# Tuning a nanobody against a YgiT-type zinc finger protein

Our target is a bacterial YgiT-type zinc finger domain-containing protein. The site we're looking at pairs an exposed strand edge with a helical face, where hydrophobic side chains sit among charged ones.

Here is the target: MECMYCKGMMEKKTAPLSIDRDGYHIHWHALPAWVCRQCGEAYFEKEEVDKIQKVLRMLDAEKASSSNVA

And here is our starting nanobody: QLQLVESGGGLVQPGGSLRLSCEASGFSISGFGMGWYRQAPGKQRELVAFIADTGKEVYADSVKGRFTISRDNAKNTVYLQMNSLRPEDTAIYYCAAIDLDSPDFDKYWGKGTPVTVSS

The predicted pose of the binder on its target:
């Protein structure tokens, strides 16, 4: 597998993920990823992307539901 | 019947620490995401920390670096370590189990534990 940016060799290891999402912060230290040995670009497989997106959808739903006045 | 019971709340001085616990009975937390929410007087309930069934953590910006969520599935318990507490952290803290597989993220709520940060 070659890197899209630098054509370097990709290796399967871990990479961090940080996301700021509407008042919430995610920093996950070591997620399974393909990482370029030359430039360090990380690519997450569909399984990991799906897990990440499920959490993001939950956070978005929390934002929407917090508009209720008690 | 399904229950979530929070404990560990109380009165603490600014800069102090508290450790909240939430023990589930009648169901296993291992299949759920777990969240800590808080509600201050006159404000809406807000999620402050979440831990997925995979162990992945999320924090509100207002508590990032001060609060740490953790889970112990063997004890059917989730924790919130609160450090460097501030008066604005004063609220009732609620534990929730969140069904991430439901379309609307169905929740099961605890009854809450009050936390007061005041000198």
């Amino acid at each position: 597998m070659e890197c899209m940016y630098c054509k370097g060799m990709m290796e399967k290891k871990t990479a961090p993920l940080s996301i700021d999402r509407d008042g919430y912060h995610i920093h996950w230290h070591a997620l399974p990823a393909w990482v370029c040995r030359q430039c360090g670009e990380a690519y997450f497989e569909k399984e990991e992307v799906d897990k990440i997106q499920k959490v993001l959808r939950m956070l978005d739903a929390e934002k929407a539901s917090s508009s209720n006045v008690a | 019947q399904l229950q979530l019971v929070e404990s560990g709340g109380g009165l603490v001085q600014p800069g102090g620490s508290l450790r909240l616990s939430c023990e589930a009975s009648g169901f296993s937390i291992s299949g759920f995401g777990m969240g800590w929410y808080r509600q201050a007087p006159g404000k809406q309930r807000e999620l402050v920390a979440f831990i997925a069934d995979t162990g992945k953590e999320v924090y509100a910006d207002s508590v990032k670096g001060r609060f740490t969520i953790s889970r112990d599935n063997a004890k059917n318990t989730v924790y919130l370590q609160m450090n460097s507490l501030r008066p604005e952290d004063t609220a009732i803290y609620y534990c929730a189990a969140i069904d991430l597989d439901s379309p609307d993220f169905d929740k099961y709520w605890g009854k809450g534990t009050p936390v007061t940060v005041s000198s």

Numbering runs sequentially along each chain, with no antibody scheme. All the structures and outcomes I describe are computed predictions, untested at the bench.

At the start, the binder's CDR2 and nearby framework lie along the target's strand around Y24 to W28. CDR3 meets the target's helix, covering M58 and forming salt bridges with K54 and E62. Each candidate is built on, and compared with, the best so far, which I'll call the working design.

## 1. F105L

If I had to sum up the prediction for F105L in a word, it'd be neutral. This CDR3 phenylalanine rests against target R57, M58 and A61, while leucine reaches only M58. The ring's extra reach seems dispensable. We stay with the start.

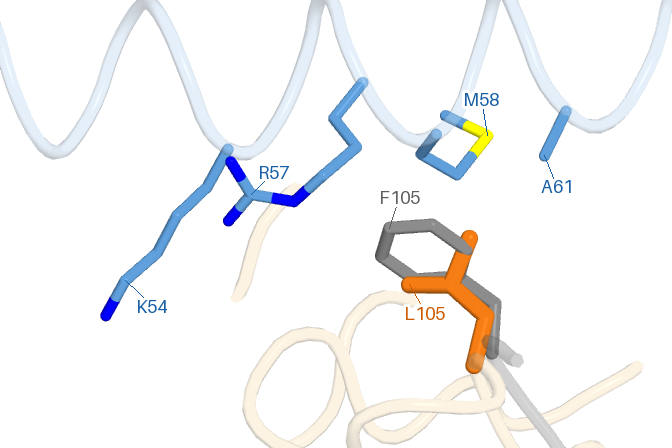
F105L is shown with the old side chain gray, the new one orange, and target K54, R57, M58 and A61 blue. These views use one predicted model apiece and draw its polar contacts as dashes; the discussion ignores those that don't recur across predictions.

## 2. Y59F and F105S

The Y59F, F105S variant is one to drop, with weaker predicted binding. Originally, binder Y59 pairs its backbone with target H25, and binder F105 covers the helix. The variant can't be placed reliably, so contacts don't tell us which swap matters.

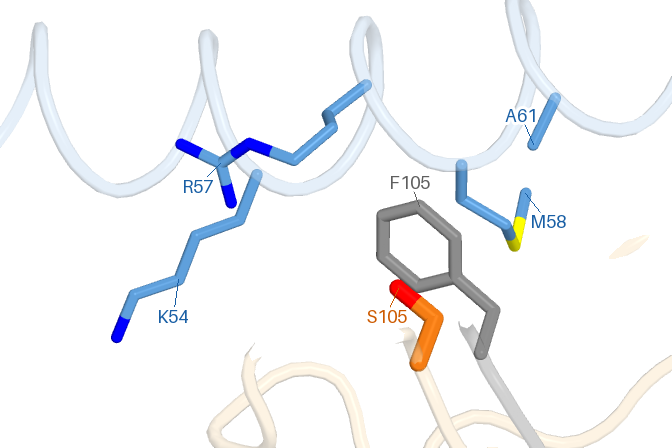
F105S appears beside target K54, R57, M58 and A61.

## 3. L100E

The L100E variant shows reduced predicted binding. In CDR3, this leucine lies against target K54 and M58. We have no trustworthy structure with glutamate, but I suspect a charge suits that greasy contact poorly, even with a lysine nearby.

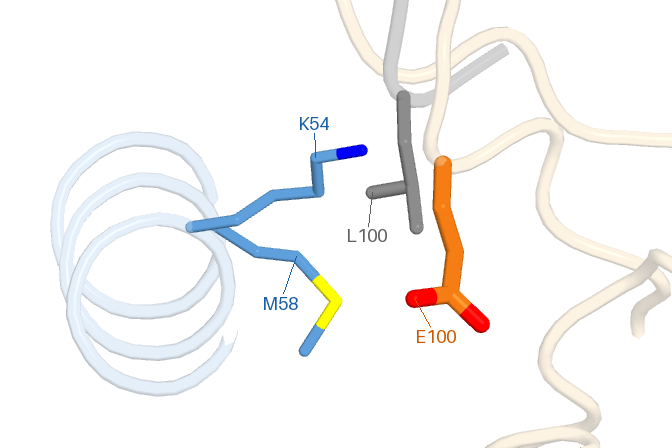
L100E appears with target K54 and M58.

## 4. D101Y and K107A

If I had to sum up D101Y with K107A, the prediction would be far worse. Binder D101 forms a salt bridge with target K54, and binder K107 with target E62. Removing both CDR3 charges plausibly explains the loss, though the new arrangement is uncertain and we can't separate the two.

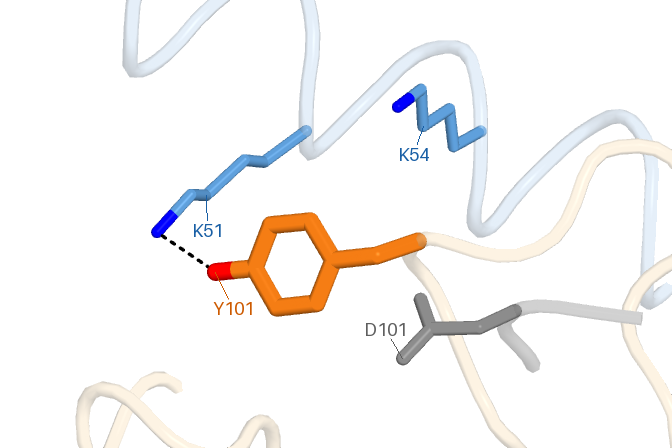
D101Y is drawn near target K51 and K54.

## 5. L100P

The L100P variant is a drop, expected to bind far worse. No dependable complex emerges. Like glutamate, proline takes away the leucine that covers target M58, and it may also distort CDR3 by restricting the backbone.

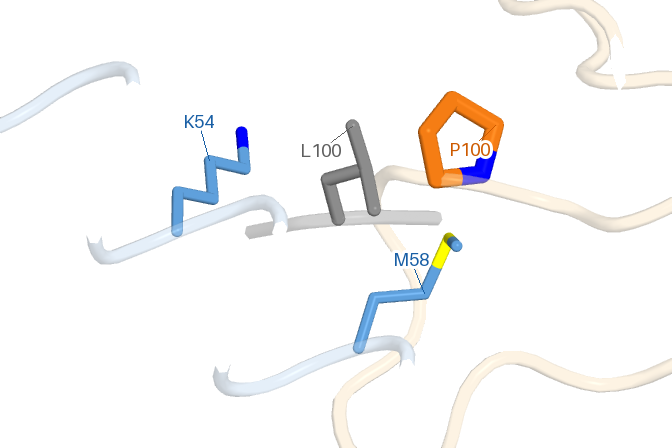
L100P is shown alongside target K54 and M58.

## 6. K56I

The K56I variant shows improved predicted binding. The CDR2 lysine touches target W28 and L31. Isoleucine keeps the target's W28 and reaches its helix at K51, I52 and V55. My reading is that a branched hydrocarbon suits this hydrophobic groove between strand and helix better than a charge does.

Nearby, binder T54 gains a backbone hydrogen bond to target W28, while binder E57 trades its own for backbone pairing with target H27. This becomes our working design.

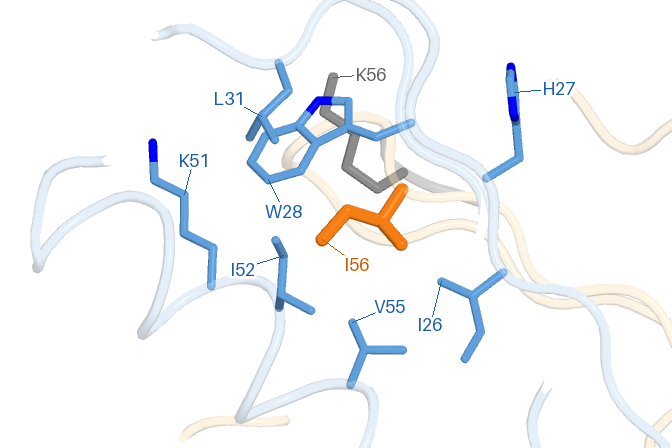
K56I sits among target W28, L31, K51, I52 and V55.

## 7. F105P

In a word, the forecast for F105P is neutral. Proline gives up the phenylalanine's contacts with target R57, M58 and A61 and makes no lasting replacements. That suggests position 105 contributes little. We carry forward K56I alone.

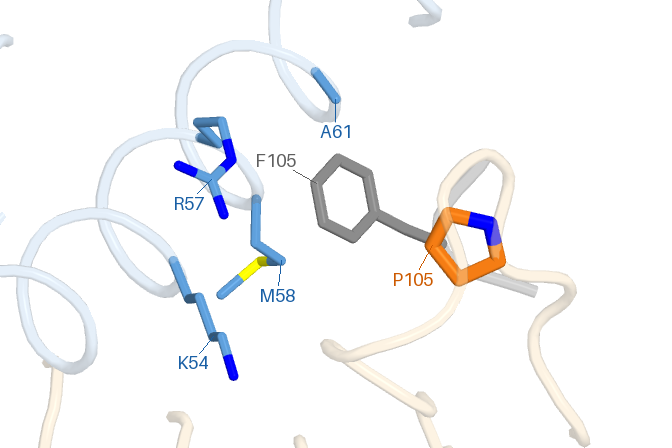
F105P is drawn with target K54, R57, M58 and A61.

## 8. G55K and K107Y

The G55K, K107Y variant goes out, with weaker modelled binding. Binder G55 only grazes target H27 and W28, whereas lysine contacts target H29 and pairs with its backbone. Meanwhile, tyrosine at 107 reduces the salt bridge with target E62 to a hydrogen bond. Either the lost charge or a shifted CDR2 could be responsible.

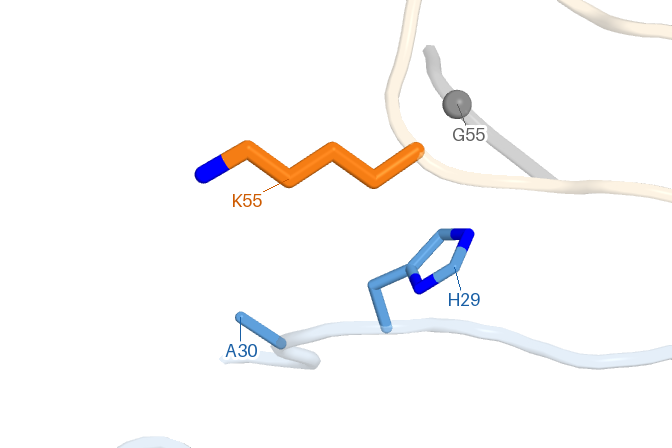
G55K appears next to target H29 and A30.

## 9. T54Y and I56L

The T54Y, I56L variant shows improved computed binding. Tyrosine keeps threonine's backbone hydrogen bond to target W28 and its contact with target K51. It also leans on that tryptophan and hydrogen-bonds to that lysine's backbone. Leucine at 56 exchanges target K51 for I26, while retaining W28, I52 and V55.

Together they seem to fill the groove more fully, though neither gets sole credit. Both enter the working design.

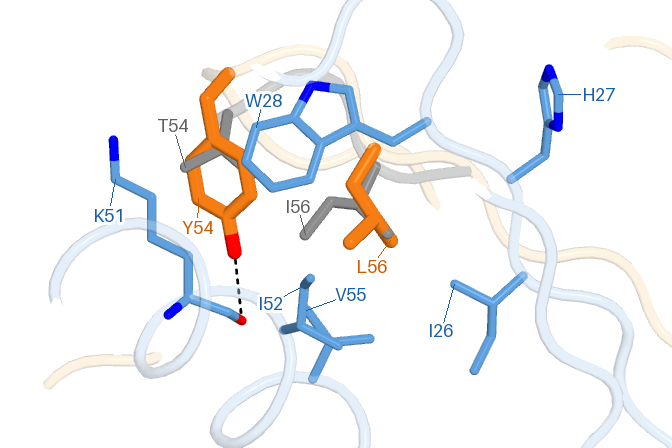
T54Y and I56L are shown with target I26, W28, K51, I52 and V55.

## 10. F50R

My one word for F50R's predicted binding is worse. This CDR2 phenylalanine covers target V55 and M58. Arginine keeps the methionine contact and adds a salt bridge to target E62. That glutamate already has binder Y37 and K107 as partners, so another may not repay putting a charge against a hydrophobic patch.

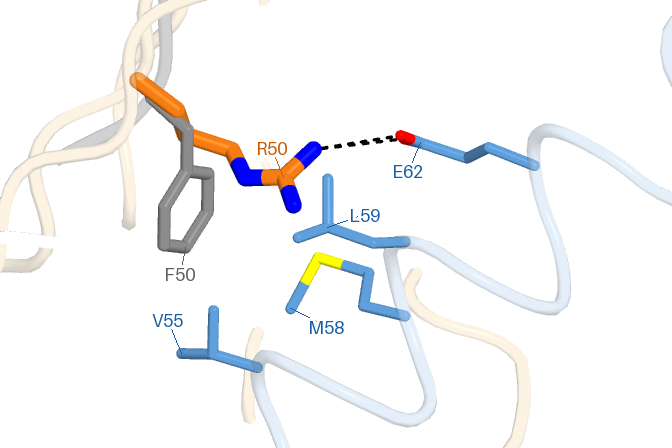
F50R faces target V55, M58, L59 and E62.

## 11. F50L and Y59H

For the F50L, Y59H variant, the prediction is no real gain, no real loss. Leucine loses target V55 but still offers target M58 a hydrophobic partner. Histidine preserves the backbone bond to target H25, which needs no particular side chain. The working design stands.

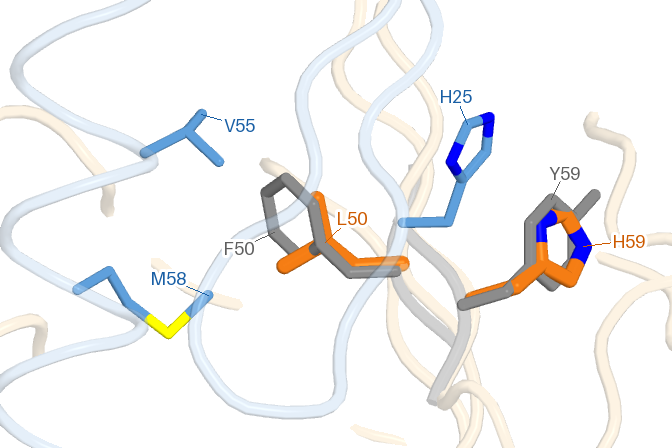
F50L and Y59H appear with target H25, V55 and M58.

## 12. G55L and Y59T

The G55L, Y59T variant shows reduced modelled binding. Threonine retains the backbone bond to target H25, and leucine adds one to target H29. But binder Y54 loses its hold on target W28 and touches target L31 and P32 instead. Replacing glycine may reshape the loop, although this pair doesn't isolate that effect.

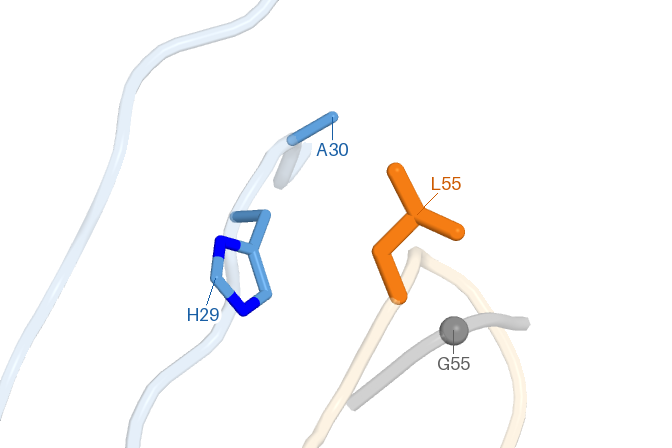
G55L is drawn beside target H29 and A30.

## 13. G55V and L56Y

Summing up G55V with L56Y, I'd call the prediction much worse. Valine pairs with the backbone of target H29, and binder Y54 again lets go of target W28. Tyrosine at 56 keeps target W28 and V55 but loses I26 and I52. Perhaps the ring is too bulky for the groove, compounding a loop shift.

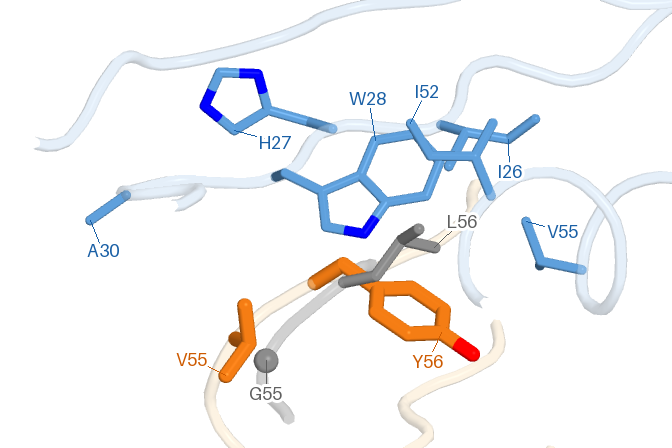
G55V and L56Y are shown near target I26, W28, A30, I52 and V55.

## 14. Y59W and F105V

The Y59W, F105V variant comes out about even in predicted binding. Tryptophan keeps the backbone bond and adds contact with target H25 and H27, while valine touches only target M58. Extra contacts don't guarantee an advantage, and neither swap is carried forward.

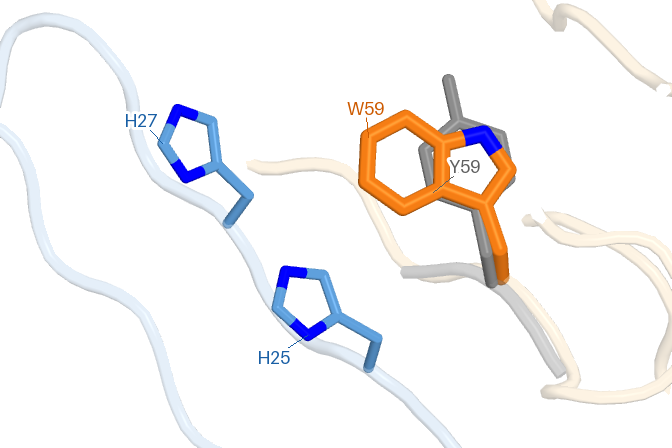
Y59W lies beside target H25 and H27.

## 15. L56N and Y59R

The L56N, Y59R variant shows weaker computed binding. Arginine maintains the backbone link to target H25. Asparagine, though, touches only target W28, giving up I26, I52 and V55. A polar residue in the hydrophobic groove is my likelier suspect, but arginine could contribute.

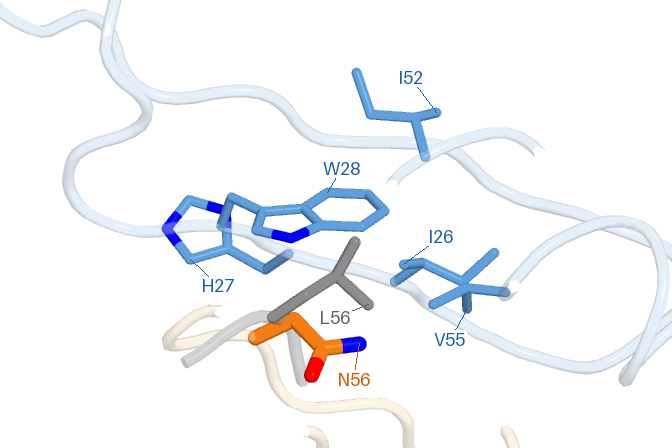
L56N appears among target I26, W28, I52 and V55.

## 16. F50W and V58W

If I had to sum up F50W with V58W, it'd be a far worse prediction. In the working design, F50 meets target V55 and M58, and binder V58 nestles against target Y24, I26 and L59. Two tryptophans may overcrowd this area, but there's no reliable structure to check.

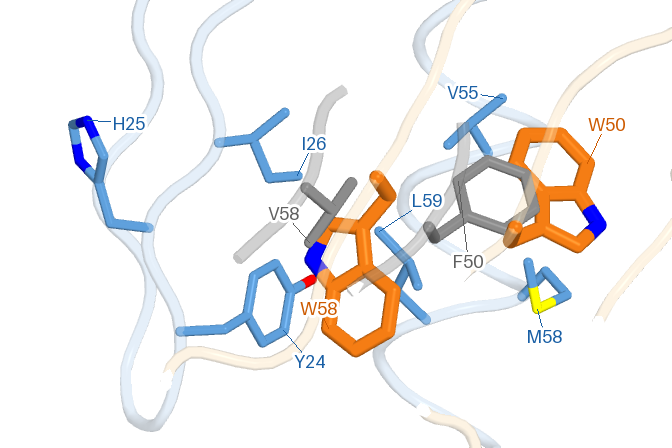
F50W and V58W are drawn with target Y24, I26, V55, M58 and L59.

## 17. Y54W and L56D

The Y54W, L56D variant is a drop, predicted to bind far worse. Tryptophan still touches target K51 but loses tyrosine's hydrogen bonds. Aspartate hydrogen-bonds to target W28, yet abandons I26, I52 and V55. Burying a charge there is probably costly, though both swaps may matter.

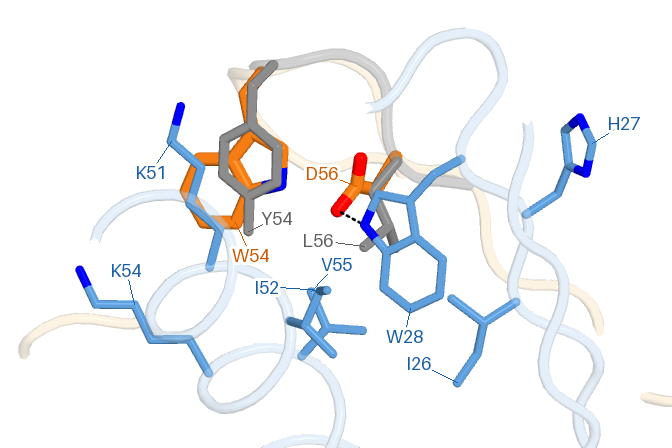
Y54W and L56D appear with target I26, W28, K51, I52 and V55.

## What this target wants

The best design overall carries T54Y and K56L relative to the start. Its predicted binding is far better, with moderate confidence in the modelled interface.

Here is its sequence: QLQLVESGGGLVQPGGSLRLSCEASGFSISGFGMGWYRQAPGKQRELVAFIADYGLEVYADSVKGRFTISRDNAKNTVYLQMNSLRPEDTAIYYCAAIDLDSPDFDKYWGKGTPVTVSS

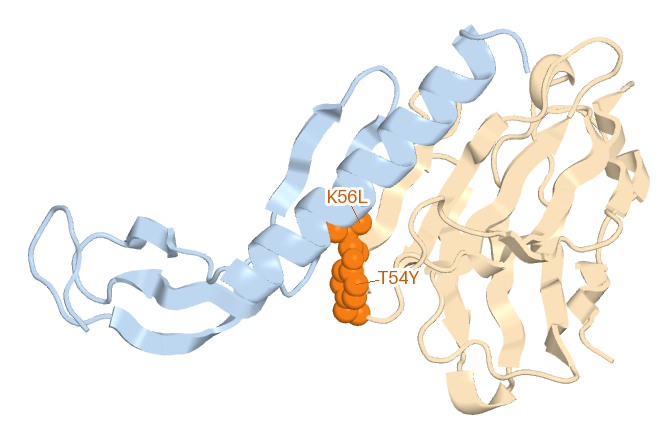
The whole final complex shows the target in pale blue, the binder in pale orange, and side chains that differ from the start as orange spheres.

So what do the predictions favor? First, a medium-sized aliphatic side chain at binder position 56, between the target's strand and helix, with leucine there and tyrosine at 54 the best combination tried. Around them, they favor keeping the binder's G55, a hydrophobic residue such as phenylalanine at 50, and the compact V58, although the evidence for 55 and 58 comes from paired swaps.

In CDR3, they favor L100 against target M58, and keeping binder D101 and K107 opposite target K54 and E62. Binder position 105 is more forgiving, as is 59, which works mainly through its backbone, though not every combination is tolerated.

They argue against charged or polar residues at the hydrophobic contacts, proline at 100, paired tryptophans at 50 and 58, and stripping away both CDR3 salt bridges.